Designing a nanobody against an antibiotic biosynthesis monooxygenase

The target is an antibiotic biosynthesis monooxygenase from Pseudomonadota.

Target sequence: MLVEQSLLMVKPGMEEAFETAMQDDGLPLLRGLVGVQAVRFGRGVEHPDKFILLIEWASMDDHVAFTTTPQFAEFRRLLAPYTAGGSMEHFRMQ

Starting nanobody, numbered sequentially along the chain: QVQLVESGGGMVQPGGSLRLSCAASGFTISKYNMSWVRRAPGKGPEWVSTIMSKGDPTYYADSVKGRFTISRDNAKNTLYLQMNSLKPEDTALYYCARRSMEPWAGDDEDHWGQGTQVTVSS

A model of the two together, with the target as the first chain:
């Protein structure tokens, strides 16, 4: 099982708007992608300006392919007003 | 300044082979995810292959798996695509790209070459 762990840093004061945009538009977009089997989204407790995406991908090929689709461009546009950075890692879960 | 220059394209018969090169300057190629993307006449861009910066794992579109091999030579700062068993459907302009998988990264962190033409005709 391949899981993407993405941490997103949100611009000061935009945390609630980001959370709403993700719930309304971002999460449905991700859940509809080829190869996405599950998506979990959370807000940081110690750092409320930090959010986590956990995405279960059928394969790394599916994730890499996503980056060349119009949906990736749409997701980039969705994030641009809110995010200040992030990190991404992948884990093979036993 | 980041530059990517593709070469090695040409005309080849079906079943033939070509090796594409992408010379990179202005950055260290081994520190970035690098991709090949192609654009066939009248069509949008199609992802072909990616080599990741960490550990050099490689990924391929289903249409090219088993026929194409991505690699890089860090000493020459050059990305390669070995294309075997070429088909007419592989005819396209092939681009080398440094692209982020991270959607929060701006598009100004993406860099593309000008492309090299591959024509496969019977």
């Amino acid at each position: 099982m391949l899981v993407e762990q993405s941490l997103l840093m949100v611009k000061p004061g935009m945390e609630e708007a980001f959370e709403t945009a993700m719930q309304d538009d971002g999460l449905p977009l991700l859940r509809g992608l080829v190869g996405v089997q599950a998506v979990r989204f959370g807000r940081g407790v110690e750092h409320p300006d930090k959010f986590i995406l956990l995405i279960e991908w059928a394969s790394m090929d599916d994730h890499v392919a996503f980056t060349t689709t119009p949906q990736f461009a749409e997701f980039r546009r969705l994030l641009a007003p809110y995010t200040a950075g992030g990190s991404m890692e992948h884990f093979r879960m036993q | 300044q980041v530059q990517l220059v593709e070469s090695g394209g040409g005309m080849v018969q079906p079943g033939g082979s070509l090796r594409l090169s992408c010379a990179a300057s202005g950055f260290t190629i081994s520190k970035y995810n690098m991709s090949w993307v192609r654009r066939a006449p009248g069509k949008g861009p199609e992802w072909v292959s990616t080599i990741m910066s960490k550990g050099d794992p490689t990924y391929y579109a289903d249409s090219v798996k088993g026929r194409f091999t991505i690699s890089r030579d860090n000493a020459k700062n050059t990305l390669y695509l070995q294309m075997n068993s070429l088909k007419p459907e592989d005819t396209a302009l092939y681009y080398c790209a440094r692209r982020s998988m991270e959607p929060w990264a701006g598009d100004d962190e993406d860099h593309w070459g000008q492309g090299t033409q591959v024509t496969v005709s019977s």

All structures and binding outcomes here are computed predictions, and none has been measured.

The first mutant is M101G/G106E, in the binder's CDR3 loop. Met101 rests against the target's helical His63, Val64 and Thr67, while Gly106 grazes target Arg76. Relative to the starting design, the pair is predicted to bind far worse. No reliable pose emerges. Losing methionine's nonpolar surface could be responsible, but so could the new glutamate.

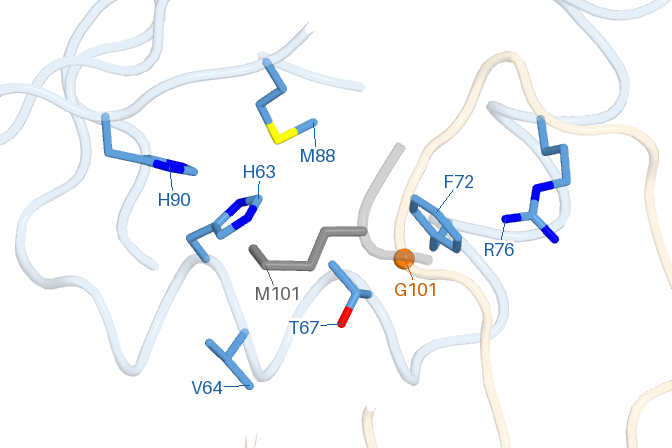
M101G, with the old side chain gray, the new one orange and target residues blue, including His63, Val64 and Thr67. In every panel, a dashed line is a polar contact in that particular model; the description keeps to bonds found in a majority of the models.

The starting design remains the incumbent, the best so far and the parent of the next mutant. W104R replaces a CDR3 tryptophan that lies across target strand residues Ser6, Leu8 and Gly85 through Met88. In predicted binding, this is a large step backward. The complex cannot be modelled with confidence. A flat ring probably suits the backbone exposed at the target's glycines better than a flexible, charged chain does.

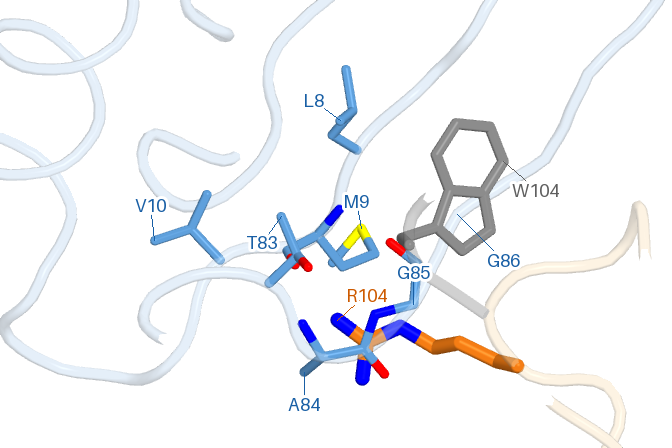
W104R, laid onto the earlier design's pose, near target Leu8, Gly85 and Gly86.

M101Y puts an aromatic ring where the binder's methionine meets target His63, Val64 and Thr67. The variant shows much poorer predicted binding. Its placement is uncertain, but rigid tyrosine may be unable to follow a surface that methionine can bend to fit.

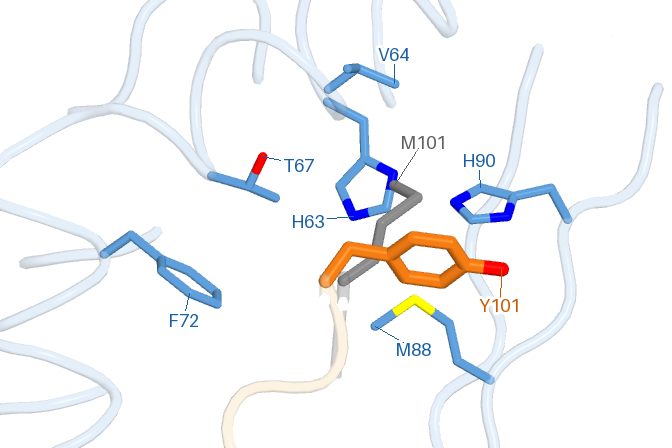
M101Y beside target His63, Val64 and Thr67.

W104N exchanges the ring covering the target's strands for a small amide. Relative to the incumbent, it is expected to bind worse. Asn104 only brushes target Leu8, Leu79, Thr83, Gly85 and Gly86, and binder Pro103 trades target Phe72 for Met88. Asparagine seems too small and polar to cover this patch.

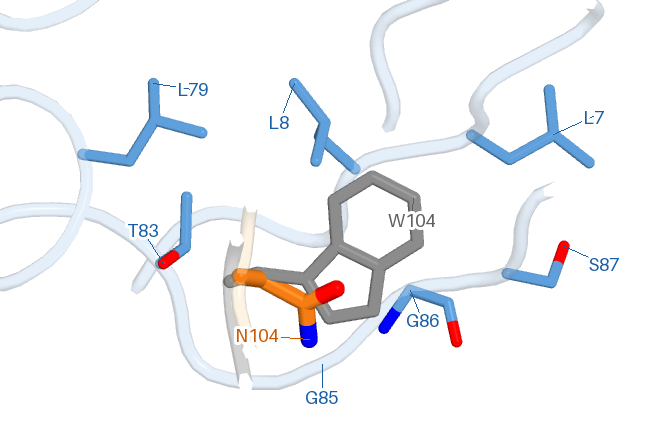
W104N with target Leu8, Leu79, Thr83, Gly85 and Gly86.

M101T sets a short, branched residue in place of the methionine on target His63, Val64 and Thr67. In computed binding, it falls far behind the incumbent. No dependable pose is found. With both a larger and a smaller substitute disfavored, the position appears to need methionine's reach and flexibility.

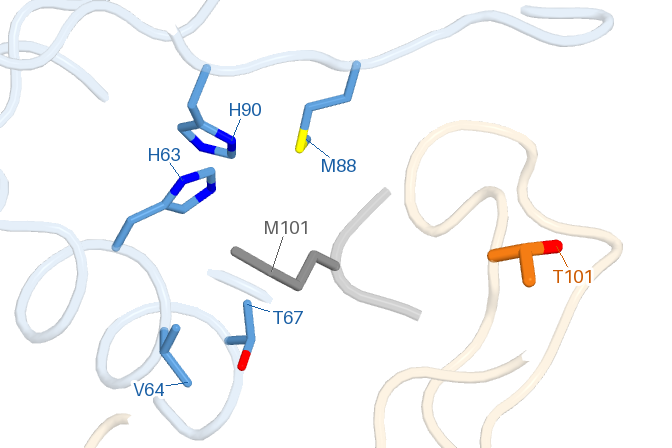
M101T, superimposed on the earlier design's pose, near target His63, Val64 and Thr67.

Y59E/R99T alters two binder loops. Tyr59 in CDR2 contacts target Met60, Asp61 and Val64, and Arg99 in CDR3 hydrogen-bonds to the side chain and backbone of target Thr67. The variant shows far weaker predicted binding. Its contacts cannot be assigned. Glutamate might be repelled by target Asp61, although the two replacements are not tested separately.

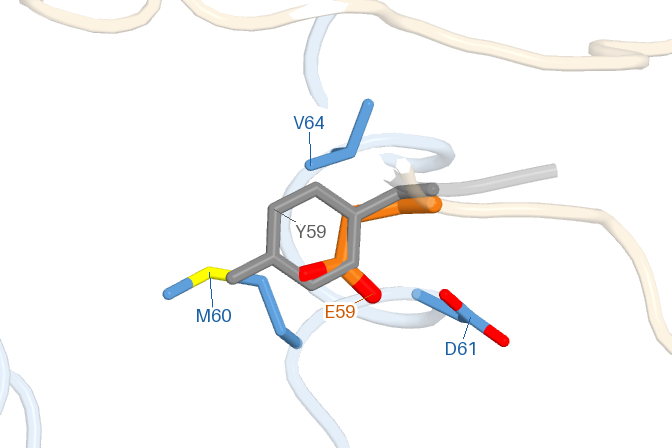
Y59E with target Met60, Asp61 and Val64.

E102D shortens a CDR3 glutamate that leans on target Met88. Compared with the incumbent, it is predicted to bind far worse. The binder has no well-defined placement. Since the charge is unchanged, side-chain length or an effect on loop shape probably matters.

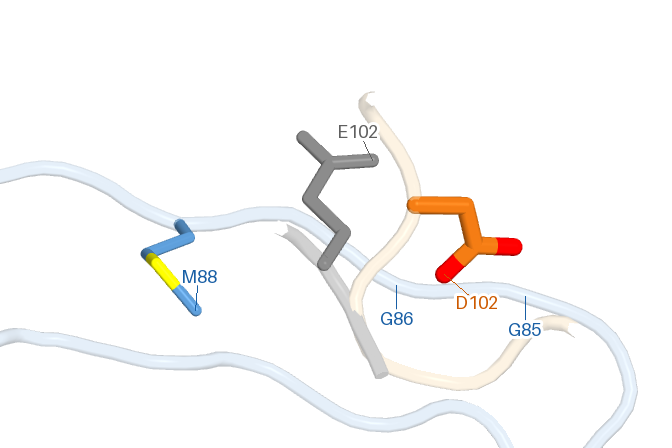
E102D near target Gly85, Gly86 and Met88.

A105Q enlarges a CDR3 alanine whose backbone hydrogen-bonds to target Arg76. In predicted binding, it is an improvement, and it becomes the incumbent. Gln105 keeps the same bond and adds no contact, so the contacts leave the gain unexplained.

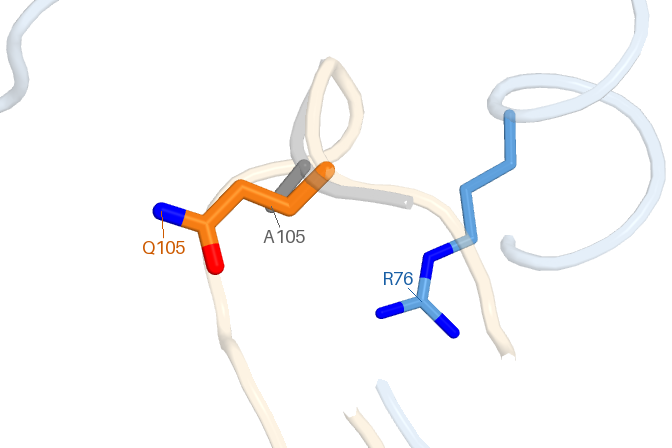
A105Q beside target Arg76.

With Gln105 carried forward, S100N changes a CDR3 serine in light contact with target Phe72 and Arg76. The variant shows poorer computed binding. Asn100 touches the same residues just as lightly, and binder Asp107 settles against target Arg76. Neither observation accounts for the loss.

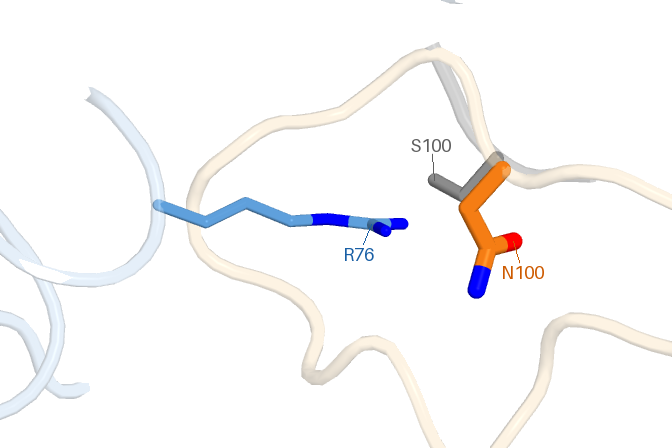
S100N beside target Arg76.

W104T/D110W replaces both the binder's strand-covering tryptophan and its Asp110, which forms a salt bridge with target Arg76. Relative to the incumbent, the pair is expected to bind far worse. No trustworthy pose results. Threonine lacks the broad ring and tryptophan lacks the negative charge, and either loss could be decisive.

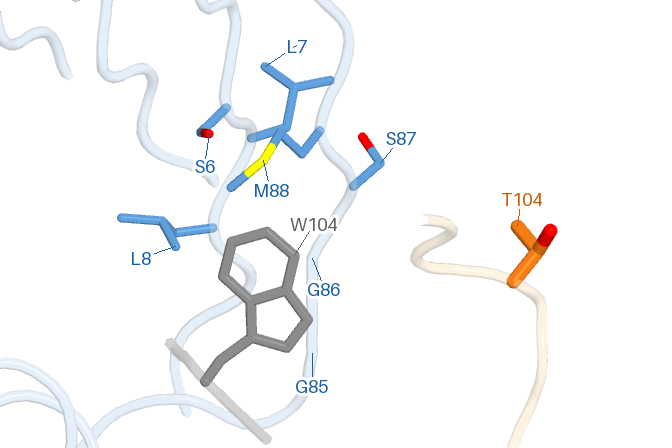
W104T, laid onto the earlier design's pose, near target Leu8 and Gly85 through Met88.

P57S changes a CDR2 proline that has no persistent contact with the target. In predicted binding, it is neither a clear gain nor a clear loss, and the incumbent stays. Ser57 also makes no lasting contact, which probably explains the tolerance.

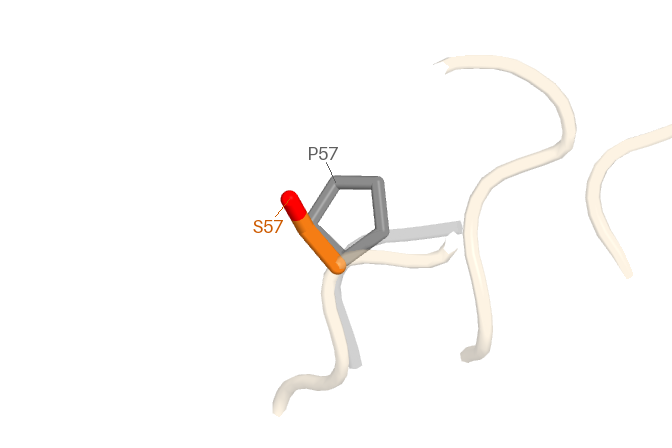
P57S, with no target residue close enough to draw.

P57S/S100N combines that replacement with a change to the binder serine that skims target Phe72 and Arg76. The variant shows poorer predicted binding. Asn100 gains a backbone hydrogen bond to target Arg76, but binder Met101 loses target His63. The single mutants point to S100N as the likely cause.

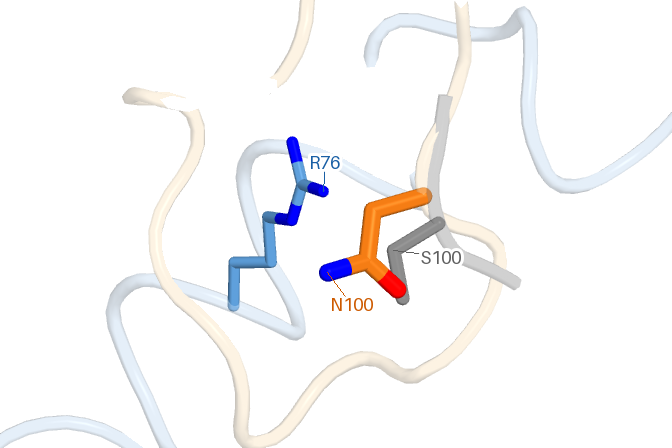
S100N in the double mutant, with target Arg76.

Q105R/G106S changes neighboring binder residues at target Arg76, which Gln105 bonds through its backbone and Gly106 only grazes. Relative to the incumbent, the pair is predicted to bind better, and both replacements are kept. Arg105 and Ser106 preserve those contacts. Elsewhere, target Thr68 gains packing from binder framework residues Val37 and Pro45 and a hydrogen bond from binder Arg99. The nanobody may sit a little differently, though neither replacement can be credited alone.

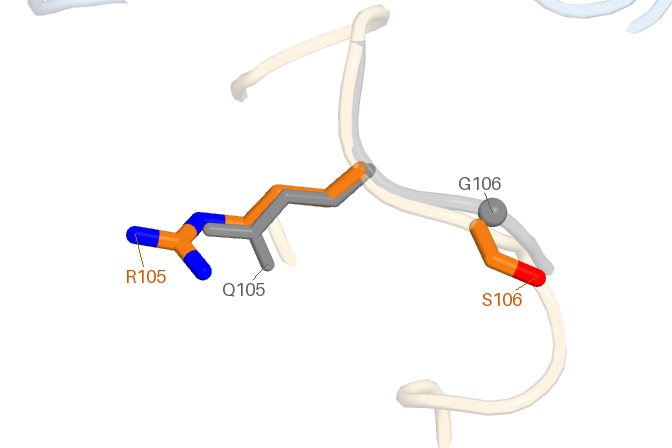
Q105R/G106S, with no target residue close enough to draw.

D107T/D110L removes two CDR3 acids: Asp107 lightly touches target Arg76, and Asp110 forms the salt bridge to it. In computed binding, this is a large step backward. Thr107 still brushes the arginine, but Leu110 makes no stable contact. Binder Val37 and Pro45 lose target Thr68 and binder Trp47 loses target Asp61, although binder Tyr59 gains target Val64. The broken salt bridge is a plausible cause, but it is not isolated.

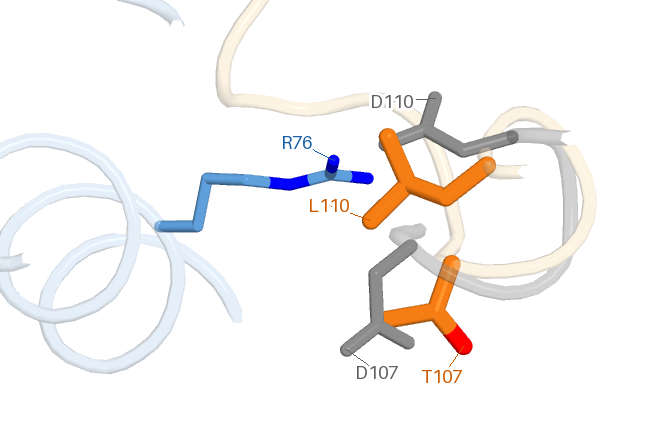
D107T/D110L with target Arg76.

S100N is now made alongside Arg105 and Ser106, where binder Ser100 still grazes target Phe72 and Arg76. The variant shows poorer predicted binding. Asn100 forms a backbone hydrogen bond to target Arg76, so the contacts again offer no explanation. The smaller serine may simply suit the loop's shape.

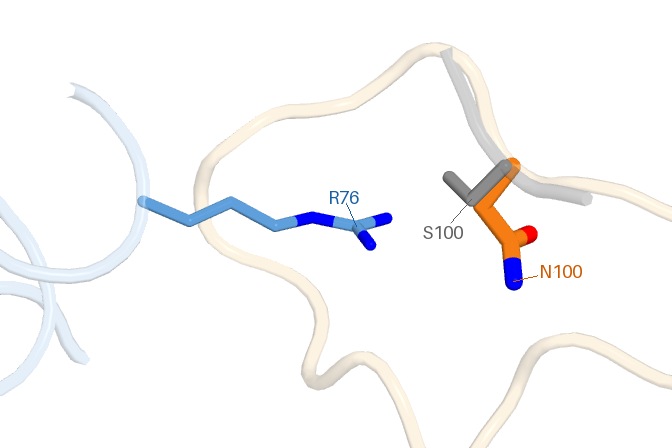
S100N near target Arg76.

R99L replaces the binder arginine that lies against target Thr67 and hydrogen-bonds to it and to Thr68. Relative to the incumbent, it is predicted to bind better, and it is carried forward. Leu99 only skims target Thr68, from which binder Val37 and Pro45 withdraw. The contacts do not explain the gain. Perhaps arginine's bonds fail to repay the cost of stripping water from its charge. Those bonds appear dispensable, so the Y59E/R99T result may reflect the glutamate or a poor fit of threonine.

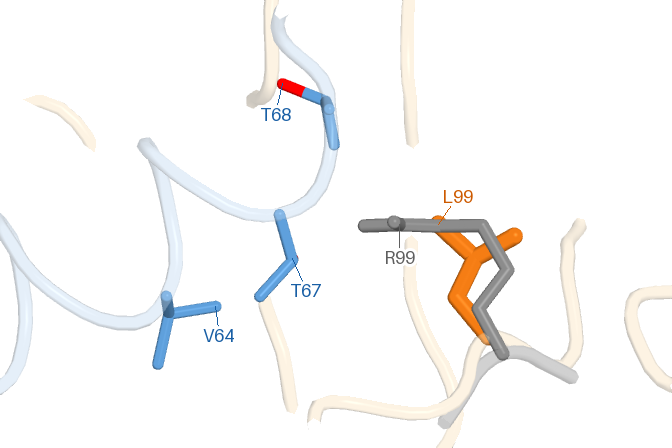
R99L with target Val64, Thr67 and Thr68.

L99I/D107L changes the binder leucine next to target Thr68 and the binder aspartate that now rests on target Arg76. In predicted binding, the pair is about level with the incumbent and is not kept. Ile99 meets target Thr67, and Leu107 meets target Ala73 and Arg76. Binder Val37, Tyr59 and Ser106 also gain contacts, while Trp104 loses target Met88, so the effects may cancel. The apparent tolerance at position 107 suggests that Asp110 is the more important acid.

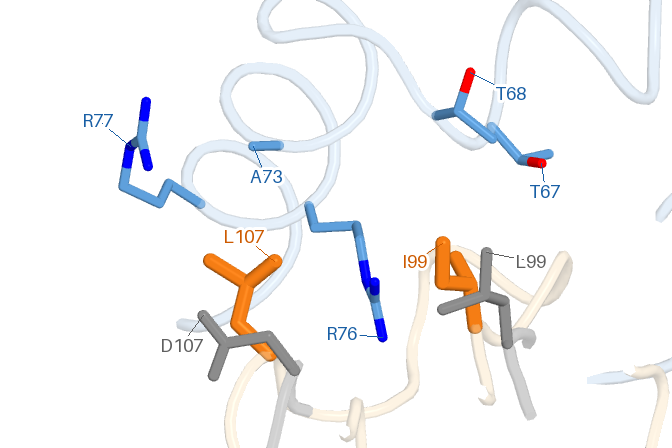
L99I/D107L with target Thr67, Thr68, Ala73 and Arg76.

The best design overall is therefore R99L/A105R/G106S. It has a confidently modelled interface and is predicted to bind far better than the starting nanobody.

Final sequence: QVQLVESGGGMVQPGGSLRLSCAASGFTISKYNMSWVRRAPGKGPEWVSTIMSKGDPTYYADSVKGRFTISRDNAKNTLYLQMNSLKPEDTALYYCARLSMEPWRSDDEDHWGQGTQVTVSS

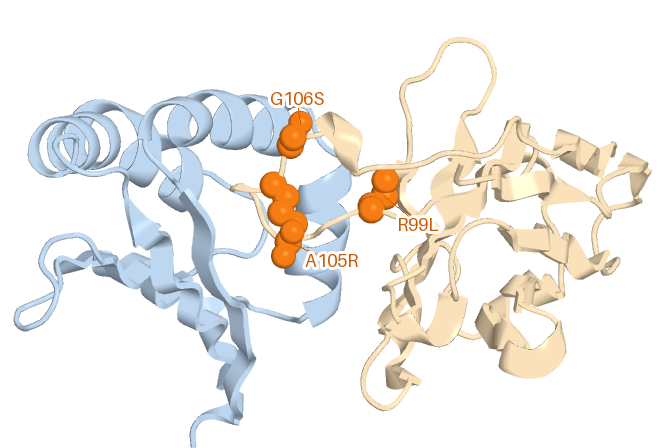
The whole final complex, with the target pale blue, the binder pale orange and the side chains that differ from the start as orange spheres.

Against this target, the predictions favor a CDR3 with a nonpolar core: flexible Met101 on target His63, Val64 and Thr67, compact Pro103 on target Phe72, Phe75 and Leu79, and broad, aromatic Trp104 over target Leu8 and Gly85 through Met88. Target Arg76 is held by the binder's acidic Asp110, its Asp107 and the backbone of Arg105. Binder Trp47, Thr50, Met52 and Tyr59 cover the helical surface from target Met60 to Thr68, while binder Lys65 and the Tyr60 backbone engage target Asp61. Most of these supporting positions, like Pro103, are untested by replacement.

The predictions also favor leucine over arginine at binder position 99, and Arg105 together with Ser106, while position 57 tolerates serine. They disfavor the replacements tried for Met101 and Trp104, a shorter acid at 102, asparagine at 100, the Y59E/R99T pair, and combinations that remove Asp110. Added contacts or hydrogen bonds do not by themselves ensure better predicted binding.